Side-chain swaps in a nanobody against a bacterial copper-binding protein

The target was a bacterial copper-binding protein, or possibly one domain of it: MADGPVATGKTVSVPATTSGSKTLHVKMESTKFVPDEVTVETGTTIIWVNEDTVKHNVTSSDGSFQSEDLVKGGAYSFTFREPGTYEYTCTLHPPGMKGTVIVED

The starting nanobody, numbered sequentially along its chain, was: QVQLQESGGGTVQPGGSLKLSCSAAPERISSFSIVGWFRQAPGQEREFVAGIFVRFGVTYYADSVKGRFTISRDNAMNAVYLQMNSVKAEDTAVYYCAAGRRLSSLLLAEDYAYWGQGTQVTVSS

Computed backbone of the complex, before any changes:
Amino acid sequence: MADGPVATGKTVSVPATTSGSKTLHVKMESTKFVPDEVTVETGTTIIWVNEDTVKHNVTSSDGSFQSEDLVKGGAYSFTFREPGTYEYTCTLHPPGMKGTVIVED
Amino acid sequence: QVQLQESGGGTVQPGGSLKLSCSAAPERISSFSIVGWFRQAPGQEREFVAGIFVRFGVTYYADSVKGRFTISRDNAMNAVYLQMNSVKAEDTAVYYCAAGRRLSSLLLAEDYAYWGQGTQVTVSS
Repeated sequence: MADGPVATGKTVSVPATTSGSKTLHVKMESTKFVPDEVTVETGTTIIWVNEDTVKHNVTSSDGSFQSEDLVKGGAYSFTFREPGTYEYTCTLHPPGMKGTVIVED
Repeated sequence: QVQLQESGGGTVQPGGSLKLSCSAAPERISSFSIVGWFRQAPGQEREFVAGIFVRFGVTYYADSVKGRFTISRDNAMNAVYLQMNSVKAEDTAVYYCAAGRRLSSLLLAEDYAYWGQGTQVTVSS
């Protein structure tokens, strides 16, 4: 059965929009972040939505963002304002439930 | 005082289509983080139908309506819609629009602080 994300699981680039702030949706399903790696520009807001019946959270390795435990249908958002690589995980499902946000100028 | 107003309810044949609308006043729909549609048939508990994270346009559906119903918002954020296609007798209910200000679960009625008065949808031949 699938051991990776539904998409290829590789880098997903978010095209710039002419309207300003950009958004990206990451699902939490089957105990995975989908997609589990994204590349975005500064100013992008990501919304995570839990589609699983079990709780998940979004917890960065460096402490820069952390959600509550999210029930099914629950969501968390964060706006990335500084370039960098931000690794994160669901602390309820280590070690396999992890993701990466790459933020570029 | 915010008021939610549903419209578009009525009688429709099985297999037909109906579009429900939800608007808010004096605030616009865009002032809410979540908007959802719930329904209640006689003798049943109120159940979640579809929801949207308004700012993000991200949607969620109950399994019983997935593939048949579509929740959407207009570009001006004046209204949220429920397009009901391929309707069945089981879709007969009062449909309620609900809204909440916090980014919270779309599925949980208690997370919605604002409710419309409901609009009747009747599926009958």

All structures and binding effects described here were inferred by computation, and none was observed experimentally.

With the starting nanobody as the template, Arg55→Tyr in CDR2 and Leu107→Phe in CDR3 gave a design expected to be a much weaker binder. Arg55 had only grazed the target's Thr45, while Leu107 had rested against its Lys72. With aromatic rings at both positions, the nanobody could not be placed reliably, and either swap could have been responsible.

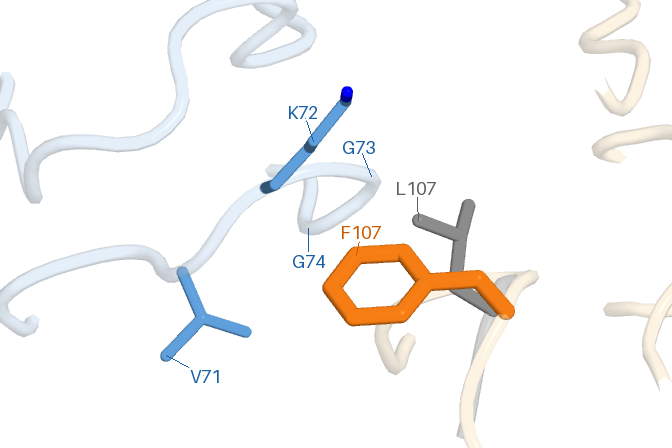
Leu107→Phe is overlaid on the template's pose near target Lys72 and Gly73, with the old side chain gray, the new one orange and target residues blue. The close-ups each come from a single predicted structure, whose polar contacts are dashed; only those that persist from model to model count as bonds in the text.

Pairing Leu103→Tyr with Leu107→Phe, both in CDR3, made the modelled interaction much weaker. Leu103 had lain against the target's Ala75 and Tyr76. Rings are broader and stiffer than leucine and may have fitted poorly, but no dependable complex emerged to show where.

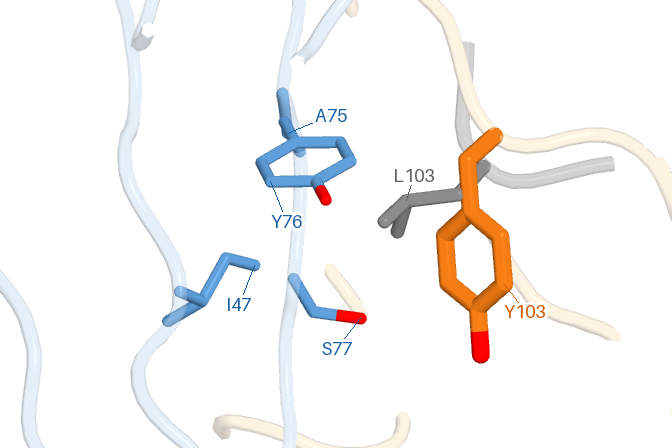
Leu103→Tyr is overlaid on the template's pose beside target Ala75 and Tyr76.

Val58→Met in CDR2 was predicted to be strongly deleterious. Valine had sat against the target's His25, and with methionine the binding position became uncertain. Both residues are nonpolar, so the result suggested that this spot suited a short, compact side chain.

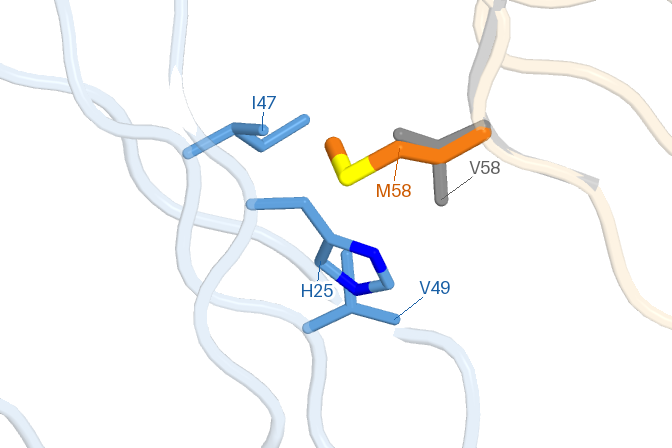
Val58→Met is overlaid on the template's pose near target His25, Ile47 and Val49.

The design carrying Phe56→Tyr scored far below the template in the predictions. This CDR2 phenylalanine had covered the target's Thr23, Thr45 and Ile47, all on strands. Tyrosine adds only a hydroxyl, yet no trustworthy pose remained. The extra group may have lacked room, or been shielded from water without gaining a hydrogen-bond partner.

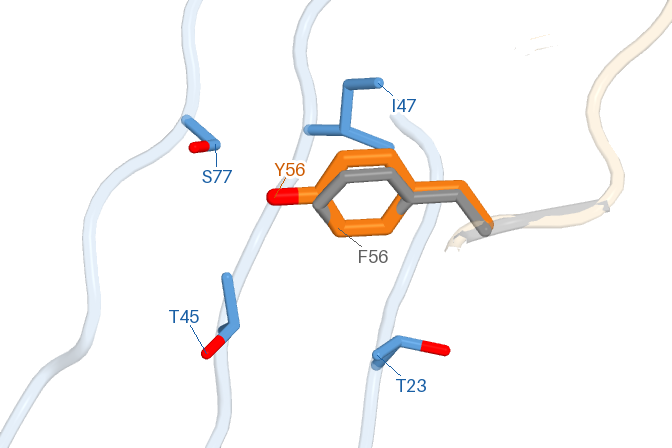
Phe56→Tyr is overlaid on the template's pose among target Thr23, Thr45, Ile47 and Ser77.

After Ser105→Ile in CDR3, the nanobody was expected to be a far weaker binder. Serine had formed a hydrogen bond to the backbone of the target's Lys72. Isoleucine has no hydroxyl and adds branched bulk, and either feature could explain why the model no longer settled on a complex.

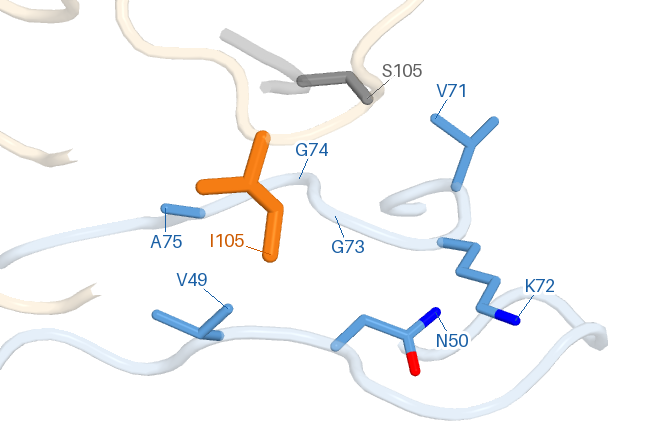
Ser105→Ile is overlaid on the template's pose beside target Val71, Lys72 and Gly73.

Combining Phe56→Met with Leu108→Ile in CDR3 greatly weakened the modelled interaction. The placement was unreliable, leaving only the old contacts as a guide. Leu108 had just brushed the target's Val71, so losing the flat ring over its Thr23, Thr45 and Ile47 seemed the likelier cause, though the swaps were not separated.

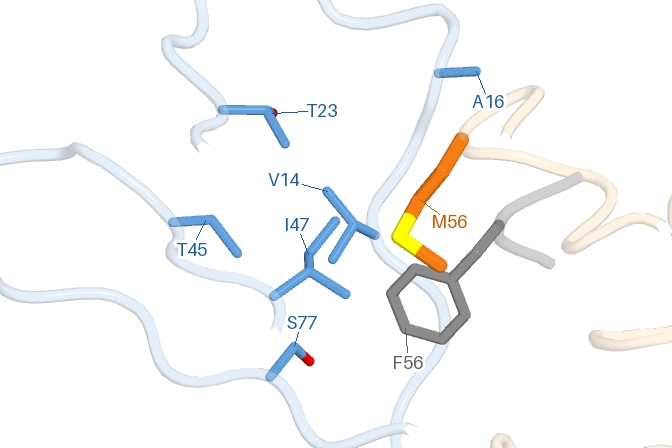
Phe56→Met is shown with target Thr23, Thr45, Ile47 and Ser77.

Arg55→Tyr together with Leu108→Glu was predicted to be highly deleterious. The original residues had made only glancing contact with the target's Thr45 and Val71, respectively, and the variant had no convincing pose. The pair removed a positive charge and added a negative one, which might have been unfavorable against an acidic target, but such light contacts explained little.

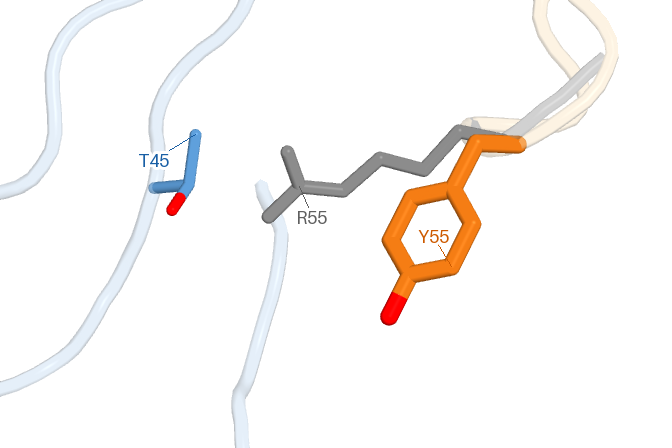
Arg55→Tyr is overlaid on the template's pose near target Thr45.

On its own, Leu107→Asn scored far below the template in the modelling, with no well-defined complex. Leucine had leaned on the target's Lys72. Although lysine ends in a charge, its stem is hydrocarbon and can make a good partner for leucine. A polar amide probably could not replace that contact.

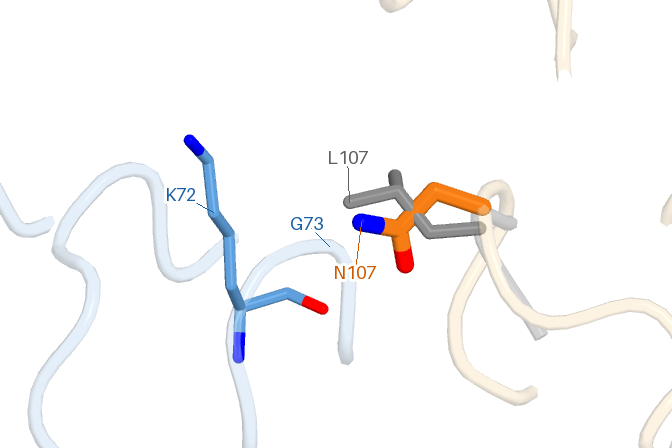
Leu107→Asn is overlaid on the template's pose beside target Lys72 and Gly73.

Phe56→Leu with Leu103→Val produced what was expected to be a much weaker binder. Both swaps kept nonpolar chemistry but shrank a side chain, one facing the target's Thr23, Thr45 and Ile47, the other its Ala75 and Tyr76. The smaller residues may have left gaps, though the pose was too uncertain to tell.

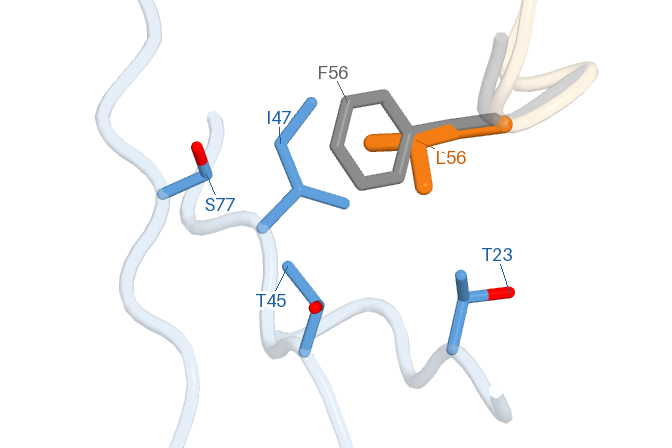
Phe56→Leu is overlaid on the template's pose near target Thr23, Thr45 and Ile47.

The modelled interaction became far weaker with Arg55→Ser and Ser105→Asn, and the nanobody lacked a reliable placement. Asparagine can form hydrogen bonds, but its longer reach may not have reproduced serine's bond to the backbone of target Lys72. The loss of arginine near target Thr45 could also have contributed.

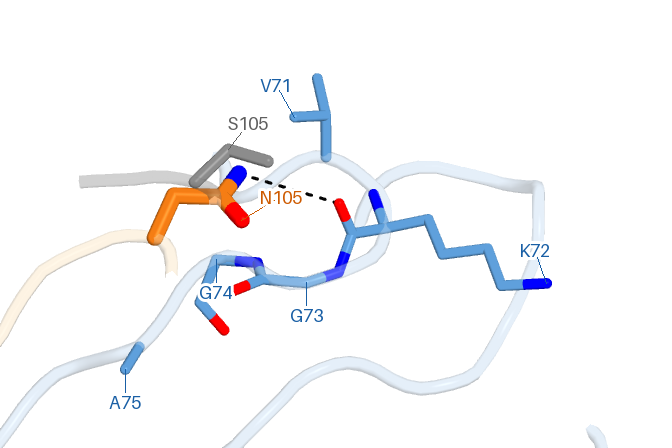
Ser105→Asn is shown beside target Val71, Lys72, Gly73 and Gly74.

Leu107→Tyr was predicted to be strongly deleterious. No credible arrangement replaced the one in which leucine met the target's Lys72. Taken with the asparagine result, this suggested that the site preferred a medium-sized aliphatic side chain to either a polar amide or a large ring.

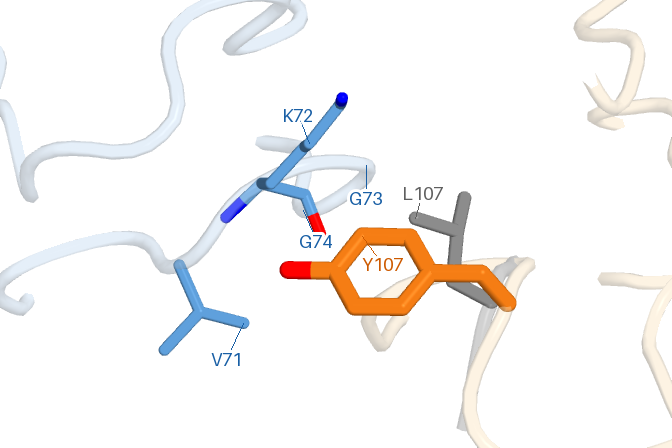
Leu107→Tyr is overlaid on the template's pose near target Val71, Lys72 and Gly73.

A design with Ser104→Asn and Leu108→Met, both in CDR3, scored far below the template in the predictions. Ser104 had skimmed the target's Gly73 and Gly74, and Leu108 its Val71. These slight contacts did not explain why the pose became uncertain, although crowding or a change in loop shape was possible.

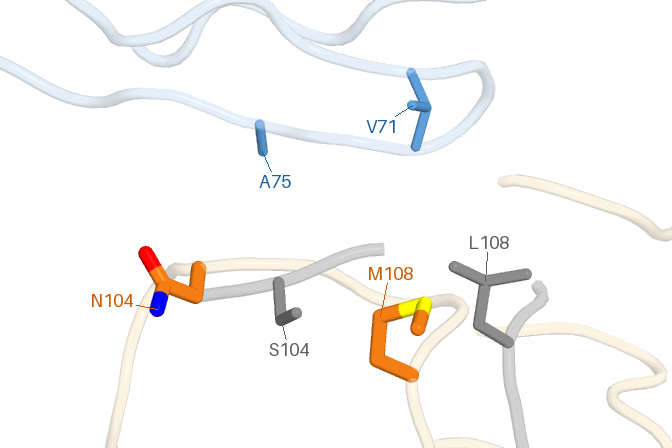
Ser104→Asn and Leu108→Met are shown with target Val71 and Ala75.

With Tyr60→Asn in CDR2, the modelled interaction got much weaker. Tyrosine had stretched across the target's loop residues Glu51, Lys72 and Gly73. The short, polar asparagine probably offered too little reach and nonpolar surface, and the complex could not be modelled with confidence.

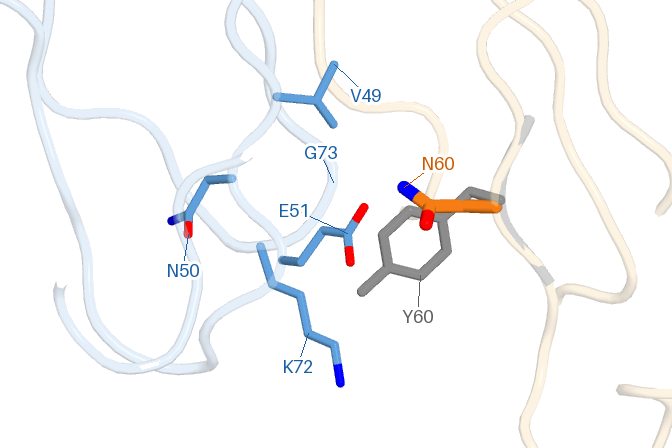
Tyr60→Asn is overlaid on the template's pose near target Glu51, Lys72 and Gly73.

Ser104→Gly was predicted to be beneficial, and this design became the template. Like serine, glycine only lightly touched the target's Gly73 and Gly74, and it also brushed Ala75. That small gain hardly explained the result. Having no side chain and more backbone freedom, glycine may have let CDR3 settle more comfortably against the target.

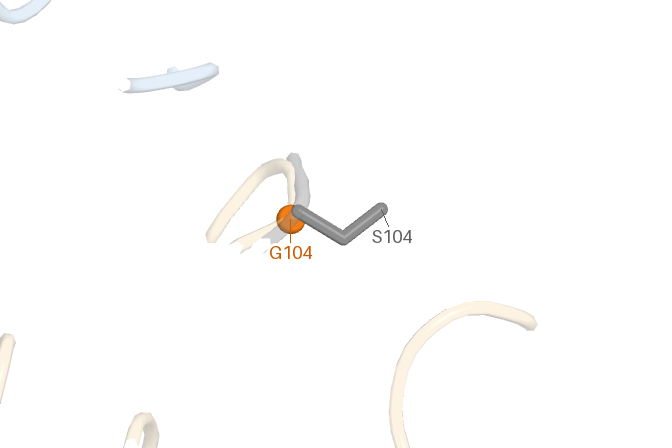
Ser104→Gly is shown with no target residue close enough to be drawn.

Val58→Ile combined with Gly104→Leu scored far below the new template in the modelling. Isoleucine kept the contact with target His25 and reached Ile47, while leucine grazed the same target residues as glycine had. Elsewhere, the nanobody's Tyr60 gained contact with target Val49 and a hydrogen bond to Glu51, and its Leu107 met target Gly73. More contacts thus did not mean better predicted binding. Added bulk at either position may have introduced strain.

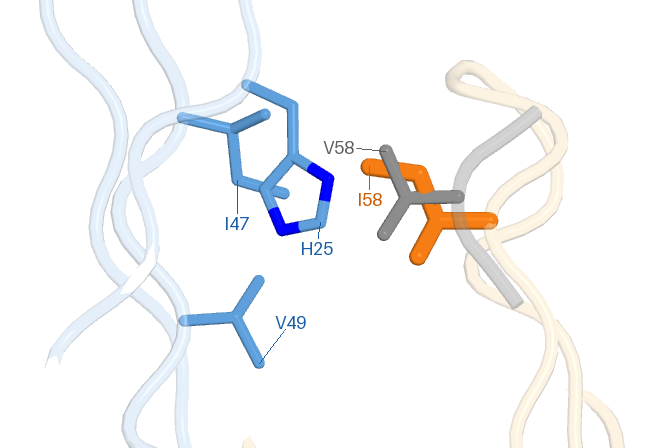
Val58→Ile is shown with target His25, Ile47 and Val49.

Ser33→Ala in CDR1 plus Tyr60→Met gave a design expected to be a stronger binder, which became the template with Gly104 retained. Position 33 had no steady target contact before or after. In the outgoing template, Tyr60 had rested only on the target's Glu51, whereas methionine reached Gly73 as well. Its long, flexible chain may have followed these loops better, but an indirect effect of Ala33 could not be excluded.

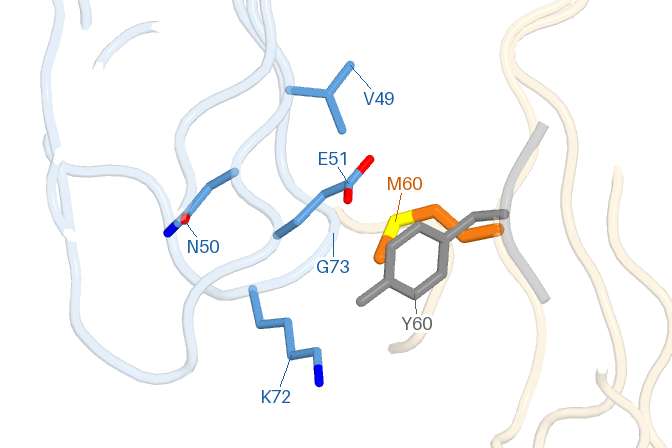
Tyr60→Met is shown among target Val49, Glu51, Lys72 and Gly73.

Phe56→Trp made the modelled interaction much weaker. In this template, phenylalanine contacted the target's Thr23, Thr45, Ile47 and Ser77, and tryptophan kept all but Thr45. The nanobody's Arg55 also lost its hydrogen bond and close contact with Thr45, and its Leu103 lost touch with target Tyr76. The larger ring appeared to have displaced other parts of the interface.

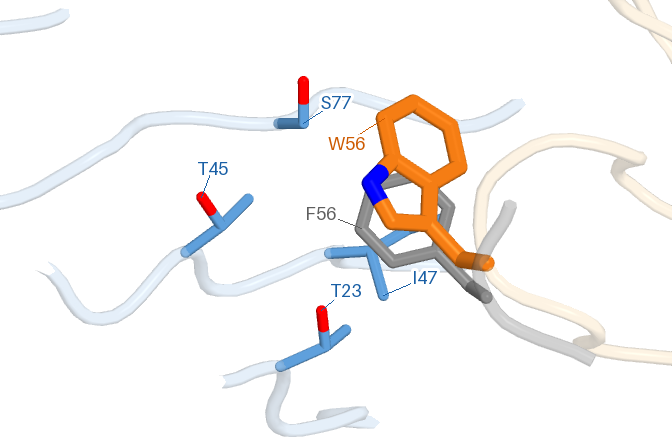
Phe56→Trp is shown with target Thr23, Thr45, Ile47 and Ser77.

Together, Gly104→Tyr and Leu107→Asp were predicted to be highly deleterious, leaving no dependable pose. Tyrosine added bulk where glycine had skimmed the target's Gly73, Gly74 and Ala75. Aspartate might in principle pair with target Lys72, but it gave up leucine's nonpolar contact there. Either swap could have accounted for the result.

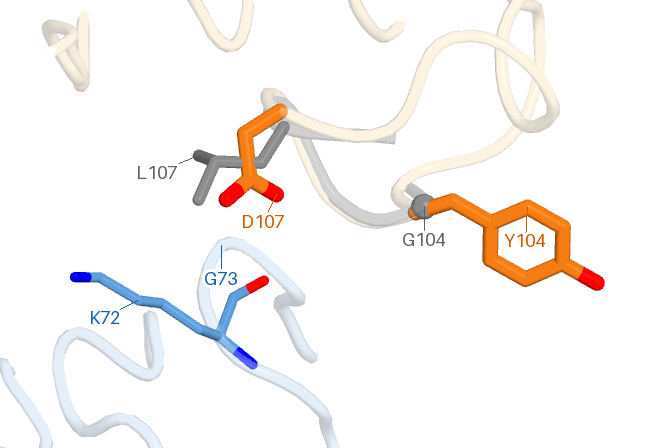
Gly104→Tyr and Leu107→Asp are overlaid on the template's pose near target Lys72 and Gly73.

Phe56→Ile with Leu107→Ser was expected to make a far weaker binder, and its placement was unreliable. Isoleucine removed the ring covering the target's Thr23, Thr45, Ile47 and Ser77, while serine withdrew nonpolar surface from its Lys72. Both losses plausibly mattered, though their shares were unknown.

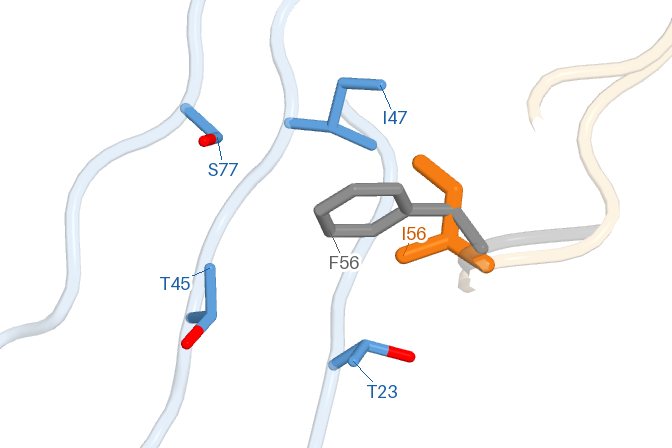
Phe56→Ile is overlaid on the template's pose among target Thr23, Thr45, Ile47 and Ser77.

The best design overall carried Ser33→Ala, Tyr60→Met and Ser104→Gly. It had a confidently modelled interface and was expected to be a much stronger binder than the starting nanobody: QVQLQESGGGTVQPGGSLKLSCSAAPERISSFAIVGWFRQAPGQEREFVAGIFVRFGVTMYADSVKGRFTISRDNAMNAVYLQMNSVKAEDTAVYYCAAGRRLGSLLLAEDYAYWGQGTQVTVSS

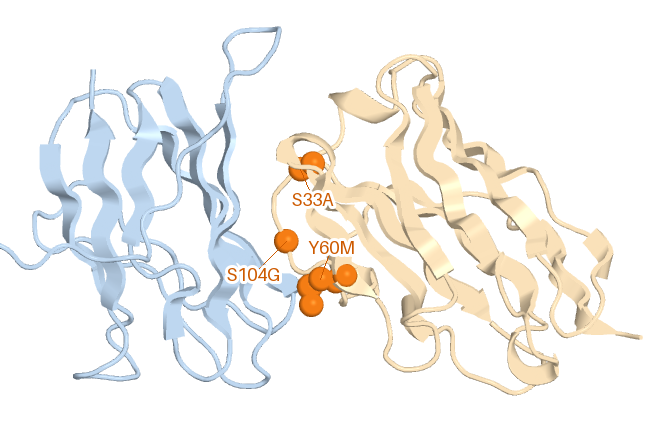
The final complex is shown with the target pale blue, the binder pale orange and side chains that differ from the start as orange spheres.

On the target's strands, the predictions favored closely fitted nonpolar side chains. These were the nanobody's Phe56 over Thr23, Thr45, Ile47 and Ser77, its compact Val58 against His25, and its Leu103 against Ala75 and Tyr76. Phe53, never swapped, covered target Ile47, Val49 and Ala75, while Arg55 hydrogen-bonded to target Thr45. Positions 55 and 103 were changed only alongside others, so their preferences were less certain.

Along the target's stretch from Lys72 to Ala75, the predictions favored glycine at nanobody position 104, a small hydroxyl at 105 to bond with the Lys72 backbone, and leucine at 107 against that lysine. Leu106, also never swapped, shared a backbone hydrogen bond with target Gly73. The favored design had a long, nonpolar methionine at 60, spanning target Glu51 and Gly73, paired with Ala33.

The predictions argued against replacing Phe56 even with another aromatic, enlarging positions 58, 104 or 105, shortening position 60 to asparagine, and placing polar or aromatic residues at 107. Overall, they favored a precise fit over added bulk.